Engineer: The target is a RidA family protein from Pseudomonadota. The site spans several helices and the loops beside them, and the binder is an antibody Fv, numbered sequentially along each chain.

Target sequence: MRSMEVDMIRTLETDKAPKPLSAYAQGIEIPPGHRVVHVSGQVGVTLDGQIPADPARQHELAWENALAVLAAAGMDHTHIVDAHCYITERSHLGIYRATRDRFLKGHRPAATLLIVAGLADERLVVEVDLVAAAGAAGPAT

Starting Fv: VH: EVQLQQSGAELVKPGASVKLSCTASGFTLSRYFIHWVKQRPEQGLEWIGRIFAETGETRYDPKFQGKATITADTSSNSAYLQVSSLTSEDTAVYYCARQSSIIEIMAYWGQGTSVTVSS VL: DIQMTQTTSSLSASLGDRVTISCRASQDISKNLNWYQQKPDGTVKLLIYYASKLQSGVPSRFSGSGSGTDYSLTISNLEQEDVATYFCQQDYDYLYTFGGGTKLEIK

The two are predicted to dock like this:
């Protein structure tokens, strides 16, 4: 008899691939029955369209904006299963790590960081997109 | 003017259950995580758990699993805490708190509800 | 589980003093540390989040600092309304753990 329960989201680990070099998981499995949210790439811009010159402030805003979108779906950082971050300057790796660690609060999703040639506006230094998931908690929503 | 209004003090017997309410004004409760926190007399604060009312999703501290049940009713803009199988250890003030959406912290607190378990 | 320790349970100071309240985590919590004020009437307010960020509407005489396992709350120019119990709280893992509290009195 197959279970009718929604299985828990799983962190995947294997000795047959390199161990993570920082605070991320090798993989995350989303079992059947979870609702899934994709957050479009968020950049370091204020609600009224201002782009701060300070890279640290842009990183903070990108994560704040991404989490605000998750909150609209009744999710927070604990529901993140995958985080993609795109930065334009290798010298910003410290800002990236500090900001990621602040907003993830010890939560370890799957993650990708890329150093890219640029973003849609040349003043932008960071973009973040997320995938999040939650198990059903009562009637299928 | 975000406010959380909690139900009045309770005097209850050991072995019974109690259900406490937390009603939101100035915001739609179902769009936020609502937390419950316990404080025994002359003791510190203990996190019990949280709910997102729109989906019914809950998370509990393991020590309250099976002891506490958090629910919500979107039509009354209220969250509830039920504490079962009451003992003297359950005599406490119980707080509800709303999580801030962006910083994910218990930013807005109710006034607390006193529960006294006496034989 | 992450344990939070406030070794000073009670503290007396004079009006106008600078007071520092300490909090230690059992492991590195990466500045995921919040401070709450509980007034004698039971009212609880968030003061500081992410170790040092001041919550909206909180007087600037309150400040927070620290990293790793060691954190502190500082109240400069102590006022009568600051009579309260102060709790630290970590939100680094999936649980929320409070320190035991530090009761501040004015002598």
């Amino acid at each position: 008899m197959r279970s009718m329960e929604v299985d828990m989201i799983r962190t995947l680990e294997t000795d047959k691939a390199p161990k993570p070099l920082s605070a991320y998981a090798q993989g995350i499995e989303i079992p059947p029955g979870h609702r899934v949210v994709h957050v479009s790439g968020q950049v370091g811009v204020t609600l009224d369209g201002q782009i701060p010159a300070d890279p640290a402030r842009q990183h903070e805003l990108a994560w704040e904006n991404a989490l605000a979108v998750l909150a609209a779906a009744g999710m927070d950082h604990t529901h993140i299963v995958d985080a993609h971050c795109y930065i334009t300057e290798r010298s910003h790796l410290g800002i990236y790590r500090a900001t990621r660690d602040r907003f993830l609060k010890g939560h370890r999703p799957a993650a990708t960081l890329l150093i890219v040639a640029g973003l849609a506006d040349e003043r932008l230094v960071v973009e973040v997109d997320l995938v999040a998931a939650a198990g059903a908690a009562g009637p299928a929503t | 003017e975000v406010q959380l209004q909690q139900s009045g003090a309770e005097l209850v017997k050991p072995g019974a259950s109690v259900k406490l309410s937390c009603t939101a004004s100035g915001f739609t409760l179902s769009r936020y995580f609502i937390h419950w926190v316990k404080q025994r007399p002359e003791q510190g604060l203990e996190w019990i758990g949280r709910i997102f009312a729109e989906t019914g999703e809950t998370r509990y501290d393991p020590k309250f699993q099976g002891k506490a049940t958090i629910t919500a009713d979107t039509s009354s803009n209220s969250a509830y805490l039920q504490v079962s199988s009451l003992t003297s250890e359950d005599t406490a003030v119980y707080y509800c708190a709303r999580q801030s959406s962006i910083i994910e912290i218990m930013a807005y607190w109710g006034q607390g509800t006193s529960v006294t378990v006496s034989s | 589980d992450i344990q939070m320790t406030q070794t000073t349970s009670s503290l007396s100071a004079s009006l106008g003093d600078r007071v520092t309240i300490s909090c230690r985590a059992s492991q590195d919590i990466s500045k995921n540390l919040n401070w709450y004020q509980q007034k004698p009437d039971g009212t609880v307010k968030l003061l500081i989040y992410y170790a040092s960020k001041l919550q909206s509407g909180v007087p600037s005489r309150f400040s927070g600092s620290g990293s790793g396992t060691d954190y502190s709350l500082t109240i400069s120019n102590l006022e009568q309304e600051d009579v309260a119990t102060y709790f630290c709280q970590q939100d680094y893992d999936y649980l929320y753990t409070f320190g035991g509290g530090t009761k501040l009195e004015i002598k």

How do the two meet?

Analyst: The structures and the effects of all mutations are computed predictions, not measurements. VH covers the target from Gly74 to His79 and reaches Glu64. VL gathers around target Arg102 and the loop from Lys105 to His107.

Engineer: Up, down or flat: how does VH E104F affect binding?

Analyst: Far down, by prediction. In CDR-H3, Glu104 lies against target Asp76, despite their like charges, and hydrogen bonds to both the side chain and backbone of target His77. With phenylalanine, the Fv has no reliable placement. The ring cannot make those hydrogen bonds, which probably outweighs any relief from repulsion.

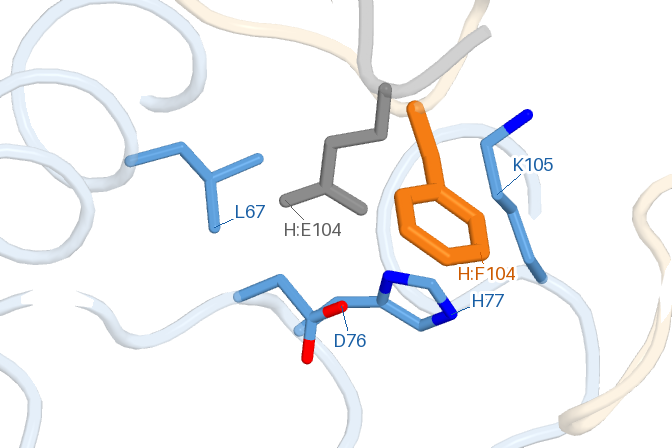
VH E104F is shown with the old side chain in gray, the new one in orange, and target Leu67, Asp76, His77 and Lys105 in blue. In every panel, a dashed line is a polar contact in that particular model; the discussion ignores those that don't recur across predictions.

Engineer: How does VL N32H change binding?

Analyst: It severely erodes predicted binding. Asn32 in CDR-L1 rests against target Lys105, and the histidine design gives no dependable binding arrangement. A ring may be too bulky beside that lysine, which VL Asp91 and Tyr92 also flank.

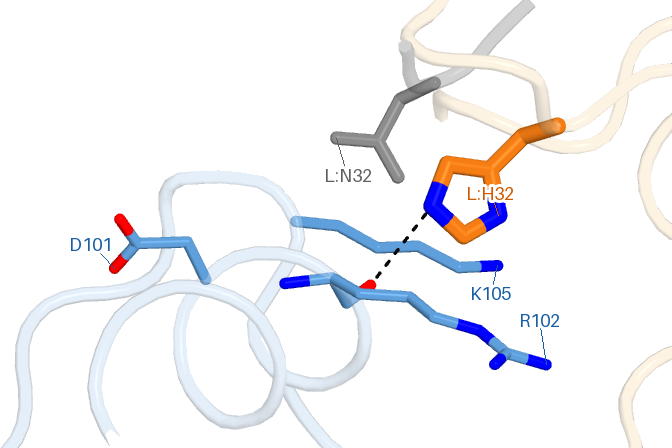
VL N32H is shown with target Asp101, Arg102 and Lys105.

Engineer: Hypothetically, would VL L95P make this a worse binder or a better one?

Analyst: Neither, as modelled, so the parent sequence stays. Neither leucine nor proline at this CDR-L3 position keeps a steady hold on the target. Contacts shift elsewhere: VL Asp91 and Tyr94 gain hydrogen bonds to target Lys105 and Asp76, while VH Arg50 and Glu57 lose theirs to target Thr78 and His79. These changes may roughly cancel.

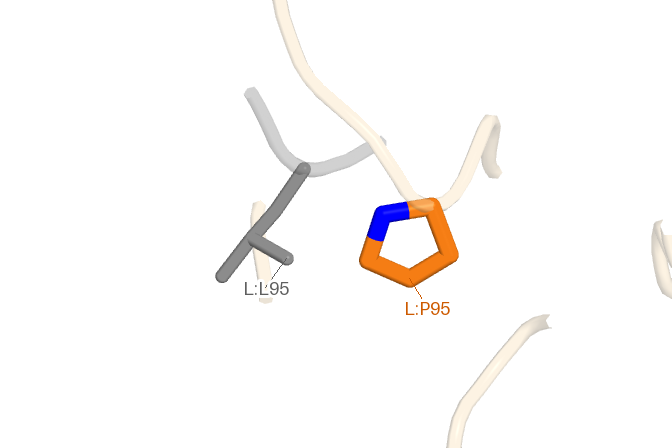
VL L95P is shown with no target residue close enough to draw.

Engineer: What does VH E104D do to affinity?

Analyst: It lowers predicted affinity sharply. Aspartate keeps the charge but is one methylene shorter, and the complex is no longer placed with confidence. Together with the phenylalanine result, this suggests that hydrogen bonding to target His77 takes both glutamate's carboxylate and its reach.

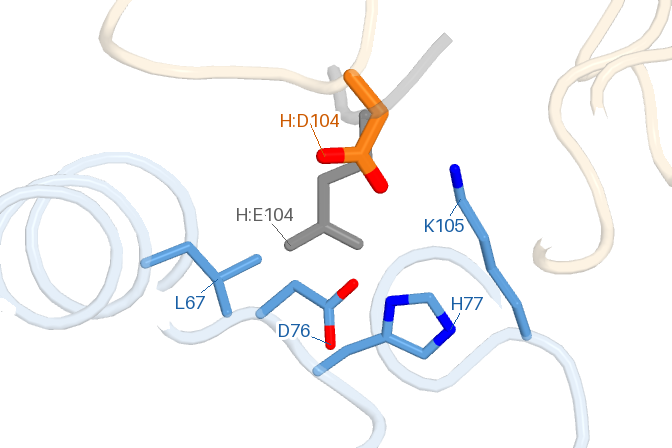
VH E104D is shown with target Leu67, Asp76, His77 and Lys105.

Engineer: Would VL Y92F hurt the binder's grip?

Analyst: Yes, it is expected to weaken it greatly. Tyr92 in CDR-L3 lies over target Lys105 and Gly106, while the phenylalanine design has no trustworthy position. Only the hydroxyl is removed, and it shows no hydrogen bond to the target, so the contacts do not explain the loss.

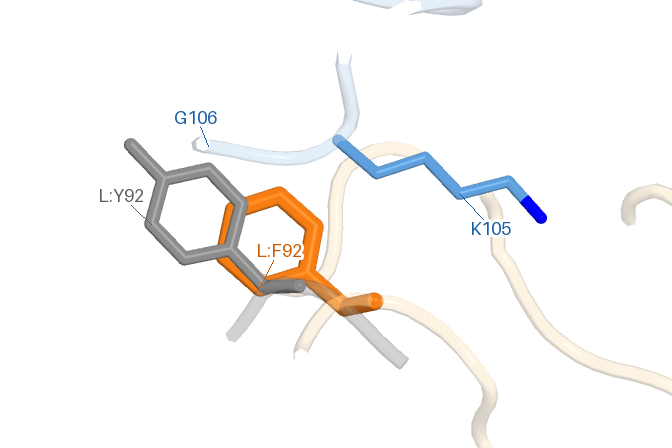
VL Y92F is shown with target Lys105 and Gly106.

Engineer: Does binding go up, down or stay flat with VL N32F?

Analyst: Steeply down in the prediction. Asparagine's contact with target Lys105 gives way to an uncertain docking. Both a polar ring and a nonpolar one fare badly here, which points to a preference for a small side chain.

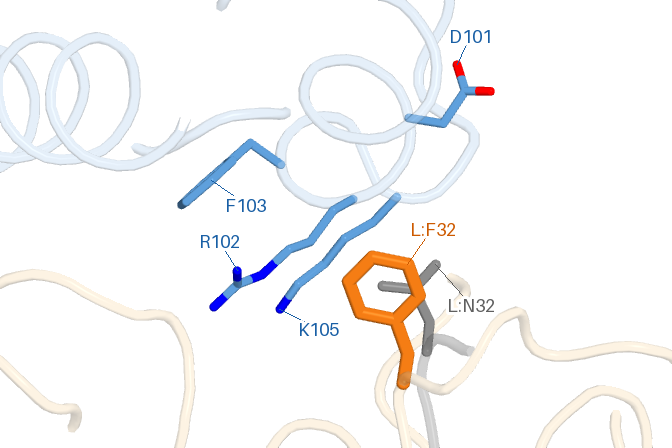
VL N32F is shown with target Asp101, Arg102, Phe103 and Lys105.

Engineer: Briefly, how does VH F52L change binding?

Analyst: It erodes computed binding badly. Phe52 in CDR-H2 sits on target Gly74, and with leucine no convincing complex emerges. Glycine leaves its backbone exposed, and a flat ring plausibly covers that surface better than a branched side chain.

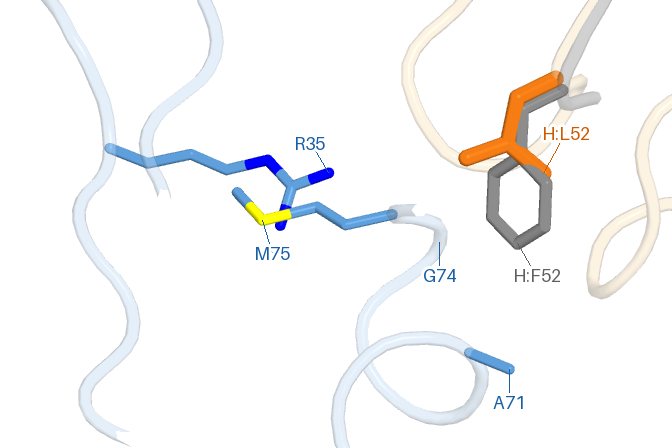
VH F52L, laid onto the parent sequence's pose, is shown with target Arg35, Ala71, Gly74 and Met75.

Engineer: Would VL K53Q make binding worse or better?

Analyst: Much worse, as predicted. Lys53 in CDR-L2 forms a salt bridge with target Glu60 and leans on target Arg102, a like charge. Glutamine leaves the binding mode unresolved. Neutralizing the position removes both attraction and repulsion, and the attraction may matter more in this parent sequence.

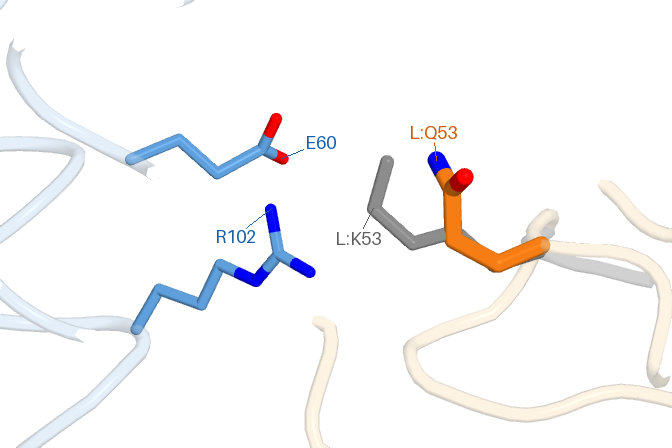
VL K53Q is shown with target Glu60 and Arg102.

Engineer: What happens to affinity with VH S101V?

Analyst: Predicted affinity rises, and this design becomes the parent sequence. Ser101 in CDR-H3 only grazes target Ala71. Valine brushes both Ala68 and Ala71, and neighboring VH Ile102 now settles against target Ala68. A small nonpolar side chain likely suits this alanine-lined helix face, and part of the benefit may come through its neighbor.

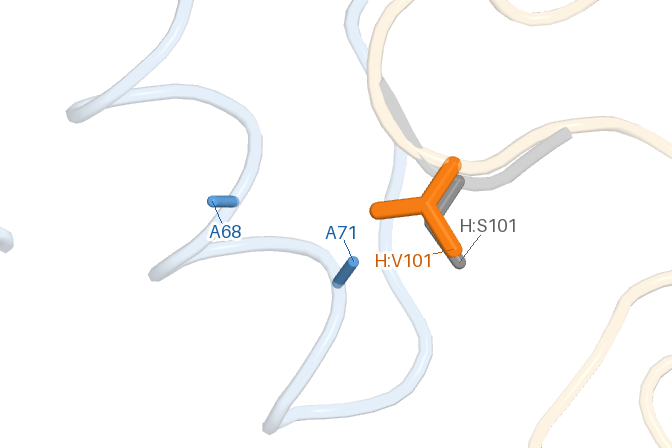
VH S101V is shown with target Ala68 and Ala71.

Engineer: Would adding VH F52H hurt the grip?

Analyst: No, it is predicted to improve it, and it joins S101V in the parent sequence. Histidine covers target Gly74 as phenylalanine does, and VH Phe33 gains contact with target His79. Given the leucine result, a flat ring seems to be what matters. A smaller, more polar one may let nearby residues seat better.

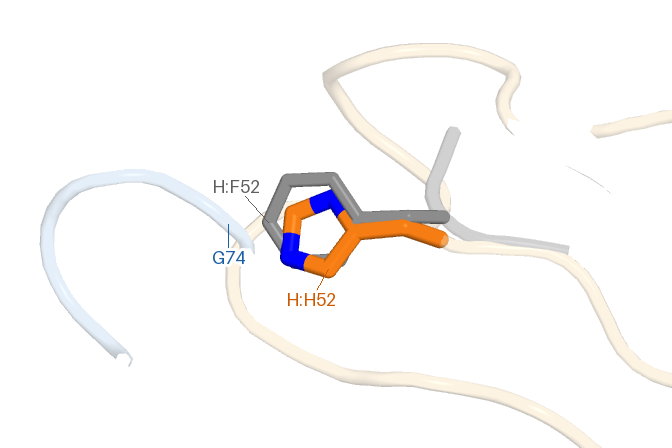
VH F52H is shown with target Gly74.

Engineer: On this new parent sequence, is VH E104F up, down or flat?

Analyst: Far down again, as computed. This time phenylalanine has a defined place, against target Leu67, Asp76 and His77. However, the hydrogen bonds to His77 disappear, as do the backbone hydrogen bonds from VH positions 103 and 104 to target Lys105. VH Phe33 also leaves target His79. The new packing and a hydrogen bond from VL Asn32 to Lys105 apparently cannot compensate.

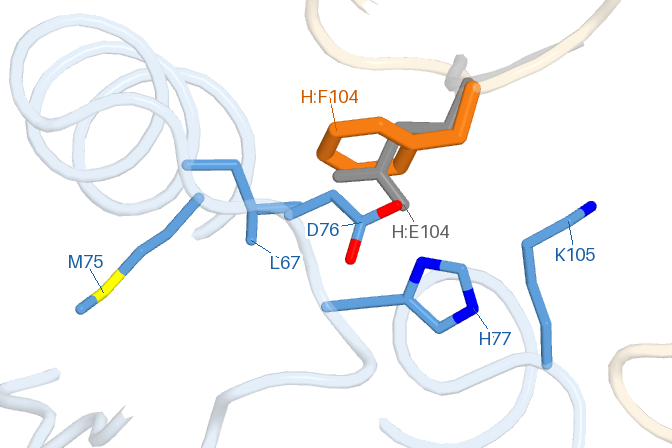
VH E104F is shown with target Leu67, Met75, Asp76, His77 and Lys105.

Engineer: In short, how does VL Y50N change binding?

Analyst: It erodes predicted binding. Both tyrosine and asparagine at this CDR-L2 position touch target Arg102, but VL Lys53 stops packing on that arginine, and VH Glu104 loses its backbone hydrogen bond to target Lys105. There are gains, including a salt bridge from VL Lys53 to target Glu60 that the parent sequence by now lacks. Even so, a broad ring probably supports the arginine better than a short amide.

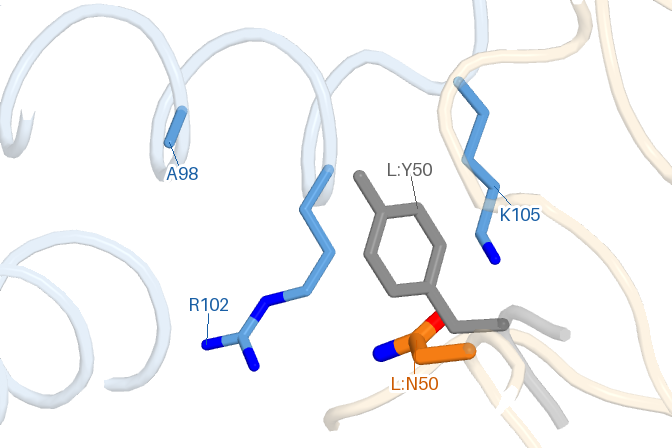
VL Y50N is shown with target Ala98, Arg102 and Lys105.

Engineer: Would VH I102V leave the binder worse or better?

Analyst: Neither, by prediction, and it is not carried forward. Ile102 in CDR-H3 contacts target Glu64 and Ala68, whereas the shorter valine keeps only Glu64. The Ala68 contact therefore looks dispensable, which cautions against crediting it for the S101V gain.

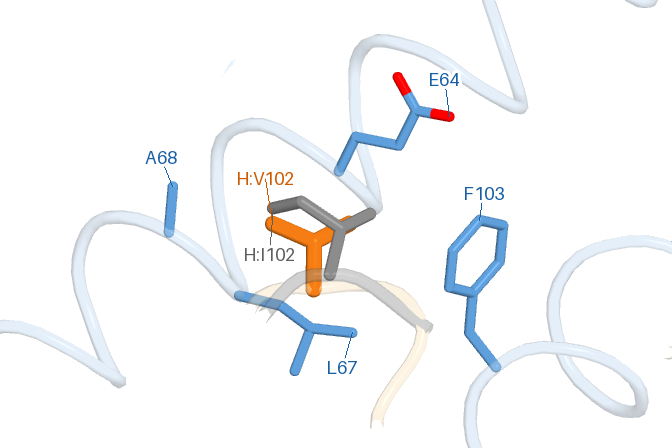
VH I102V is shown with target Glu64, Leu67, Ala68 and Phe103.

Engineer: What does VL Y94F do to affinity?

Analyst: Nothing meaningful; modelled affinity holds steady and the parent sequence keeps tyrosine. Tyr94 in CDR-L3 rests on target Thr78 and hydrogen bonds to target His107. Phenylalanine gives up that bond but packs against both residues, so the ring appears sufficient.

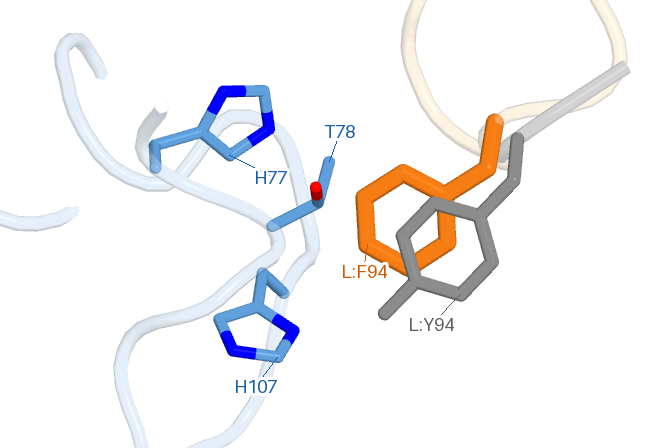
VL Y94F is shown with target His77, Thr78 and His107.

Engineer: Would VH I103S hurt the grip on the target?

Analyst: Yes, the predicted weakening is large. Ile103 in CDR-H3 hydrogen bonds through its backbone to target Lys105, and the serine design cannot be placed reliably. Serine has the same backbone groups, so that contact alone is no explanation. The isoleucine side chain may help hold the loop in shape.

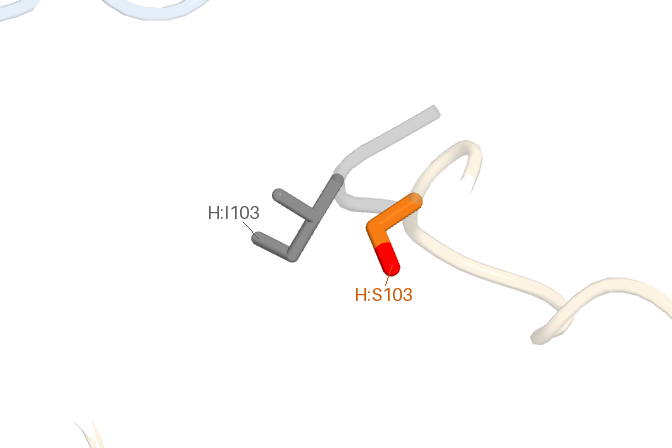
VH I103S is shown with no target residue near enough to draw.

Engineer: Up, down or flat for VH I102L?

Analyst: Flat in the prediction, so isoleucine stays. Leucine keeps the contact with target Glu64 and loses Ala68, while VH Val101 settles onto target Ala71. This position seems tolerant of different aliphatic shapes.

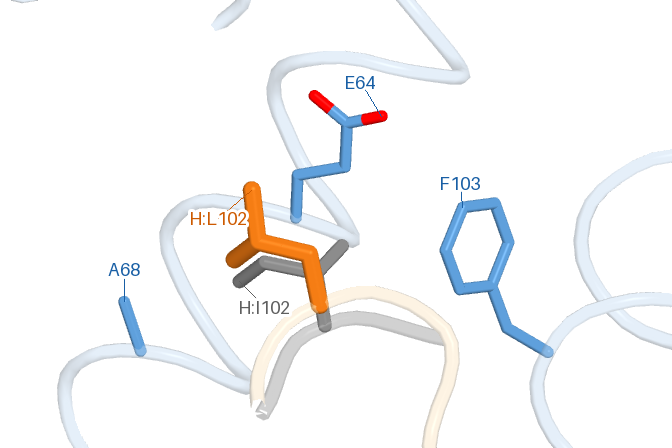
VH I102L is shown with target Glu64, Ala68 and Phe103.

Engineer: Which design is best overall?

Analyst: The one carrying VH S101V and F52H, with VL unchanged. Its predicted binding is far better than that of the starting Fv, and its interface is modelled with confidence.

Final Fv: VH: EVQLQQSGAELVKPGASVKLSCTASGFTLSRYFIHWVKQRPEQGLEWIGRIHAETGETRYDPKFQGKATITADTSSNSAYLQVSSLTSEDTAVYYCARQSVIIEIMAYWGQGTSVTVSS VL: DIQMTQTTSSLSASLGDRVTISCRASQDISKNLNWYQQKPDGTVKLLIYYASKLQSGVPSRFSGSGSGTDYSLTISNLEQEDVATYFCQQDYDYLYTFGGGTKLEIK

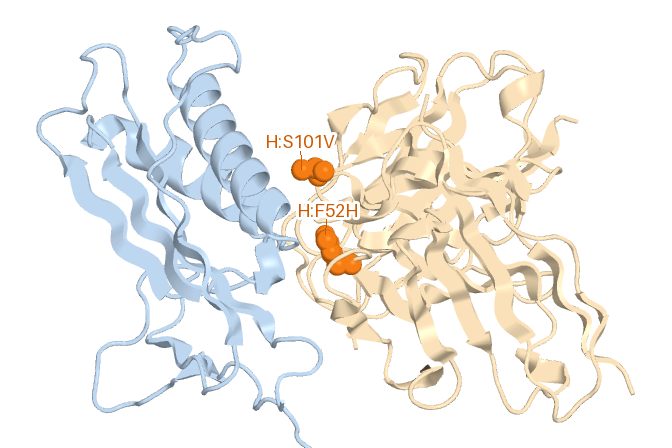
The whole final complex is shown with the target in pale blue, the binder in pale orange, and the side chains changed by VH S101V and F52H as orange spheres.

Engineer: What does this target want from a binder?

Analyst: The predictions favor a polar center, with VH Glu104 reaching target His77. Target Lys105 is held by the CDR-H3 backbone, a salt bridge from VL Asp91, compact VL Asn32 and VL Tyr92. VH Phe33, Arg50, Glu57, Arg59 and Gln99 add contacts along target Gly74 to His79, though no mutation tests them or VL Asp91.

Around that center, they favor flat rings: histidine at VH 52 over target Gly74, tyrosine at VL 50 against target Arg102, and tyrosine or phenylalanine at VL 94. Aliphatic side chains suit CDR-H3, with valine at VH 101, isoleucine at 103, and isoleucine, valine or leucine at 102.

They disfavor shortening VH Glu104 or making it aromatic, putting leucine at VH 52 or serine at VH 103, and placing a ring at VL 32. They also argue against shrinking VL Tyr50 to asparagine, neutralizing VL Lys53 with glutamine, or removing the hydroxyl of VL Tyr92.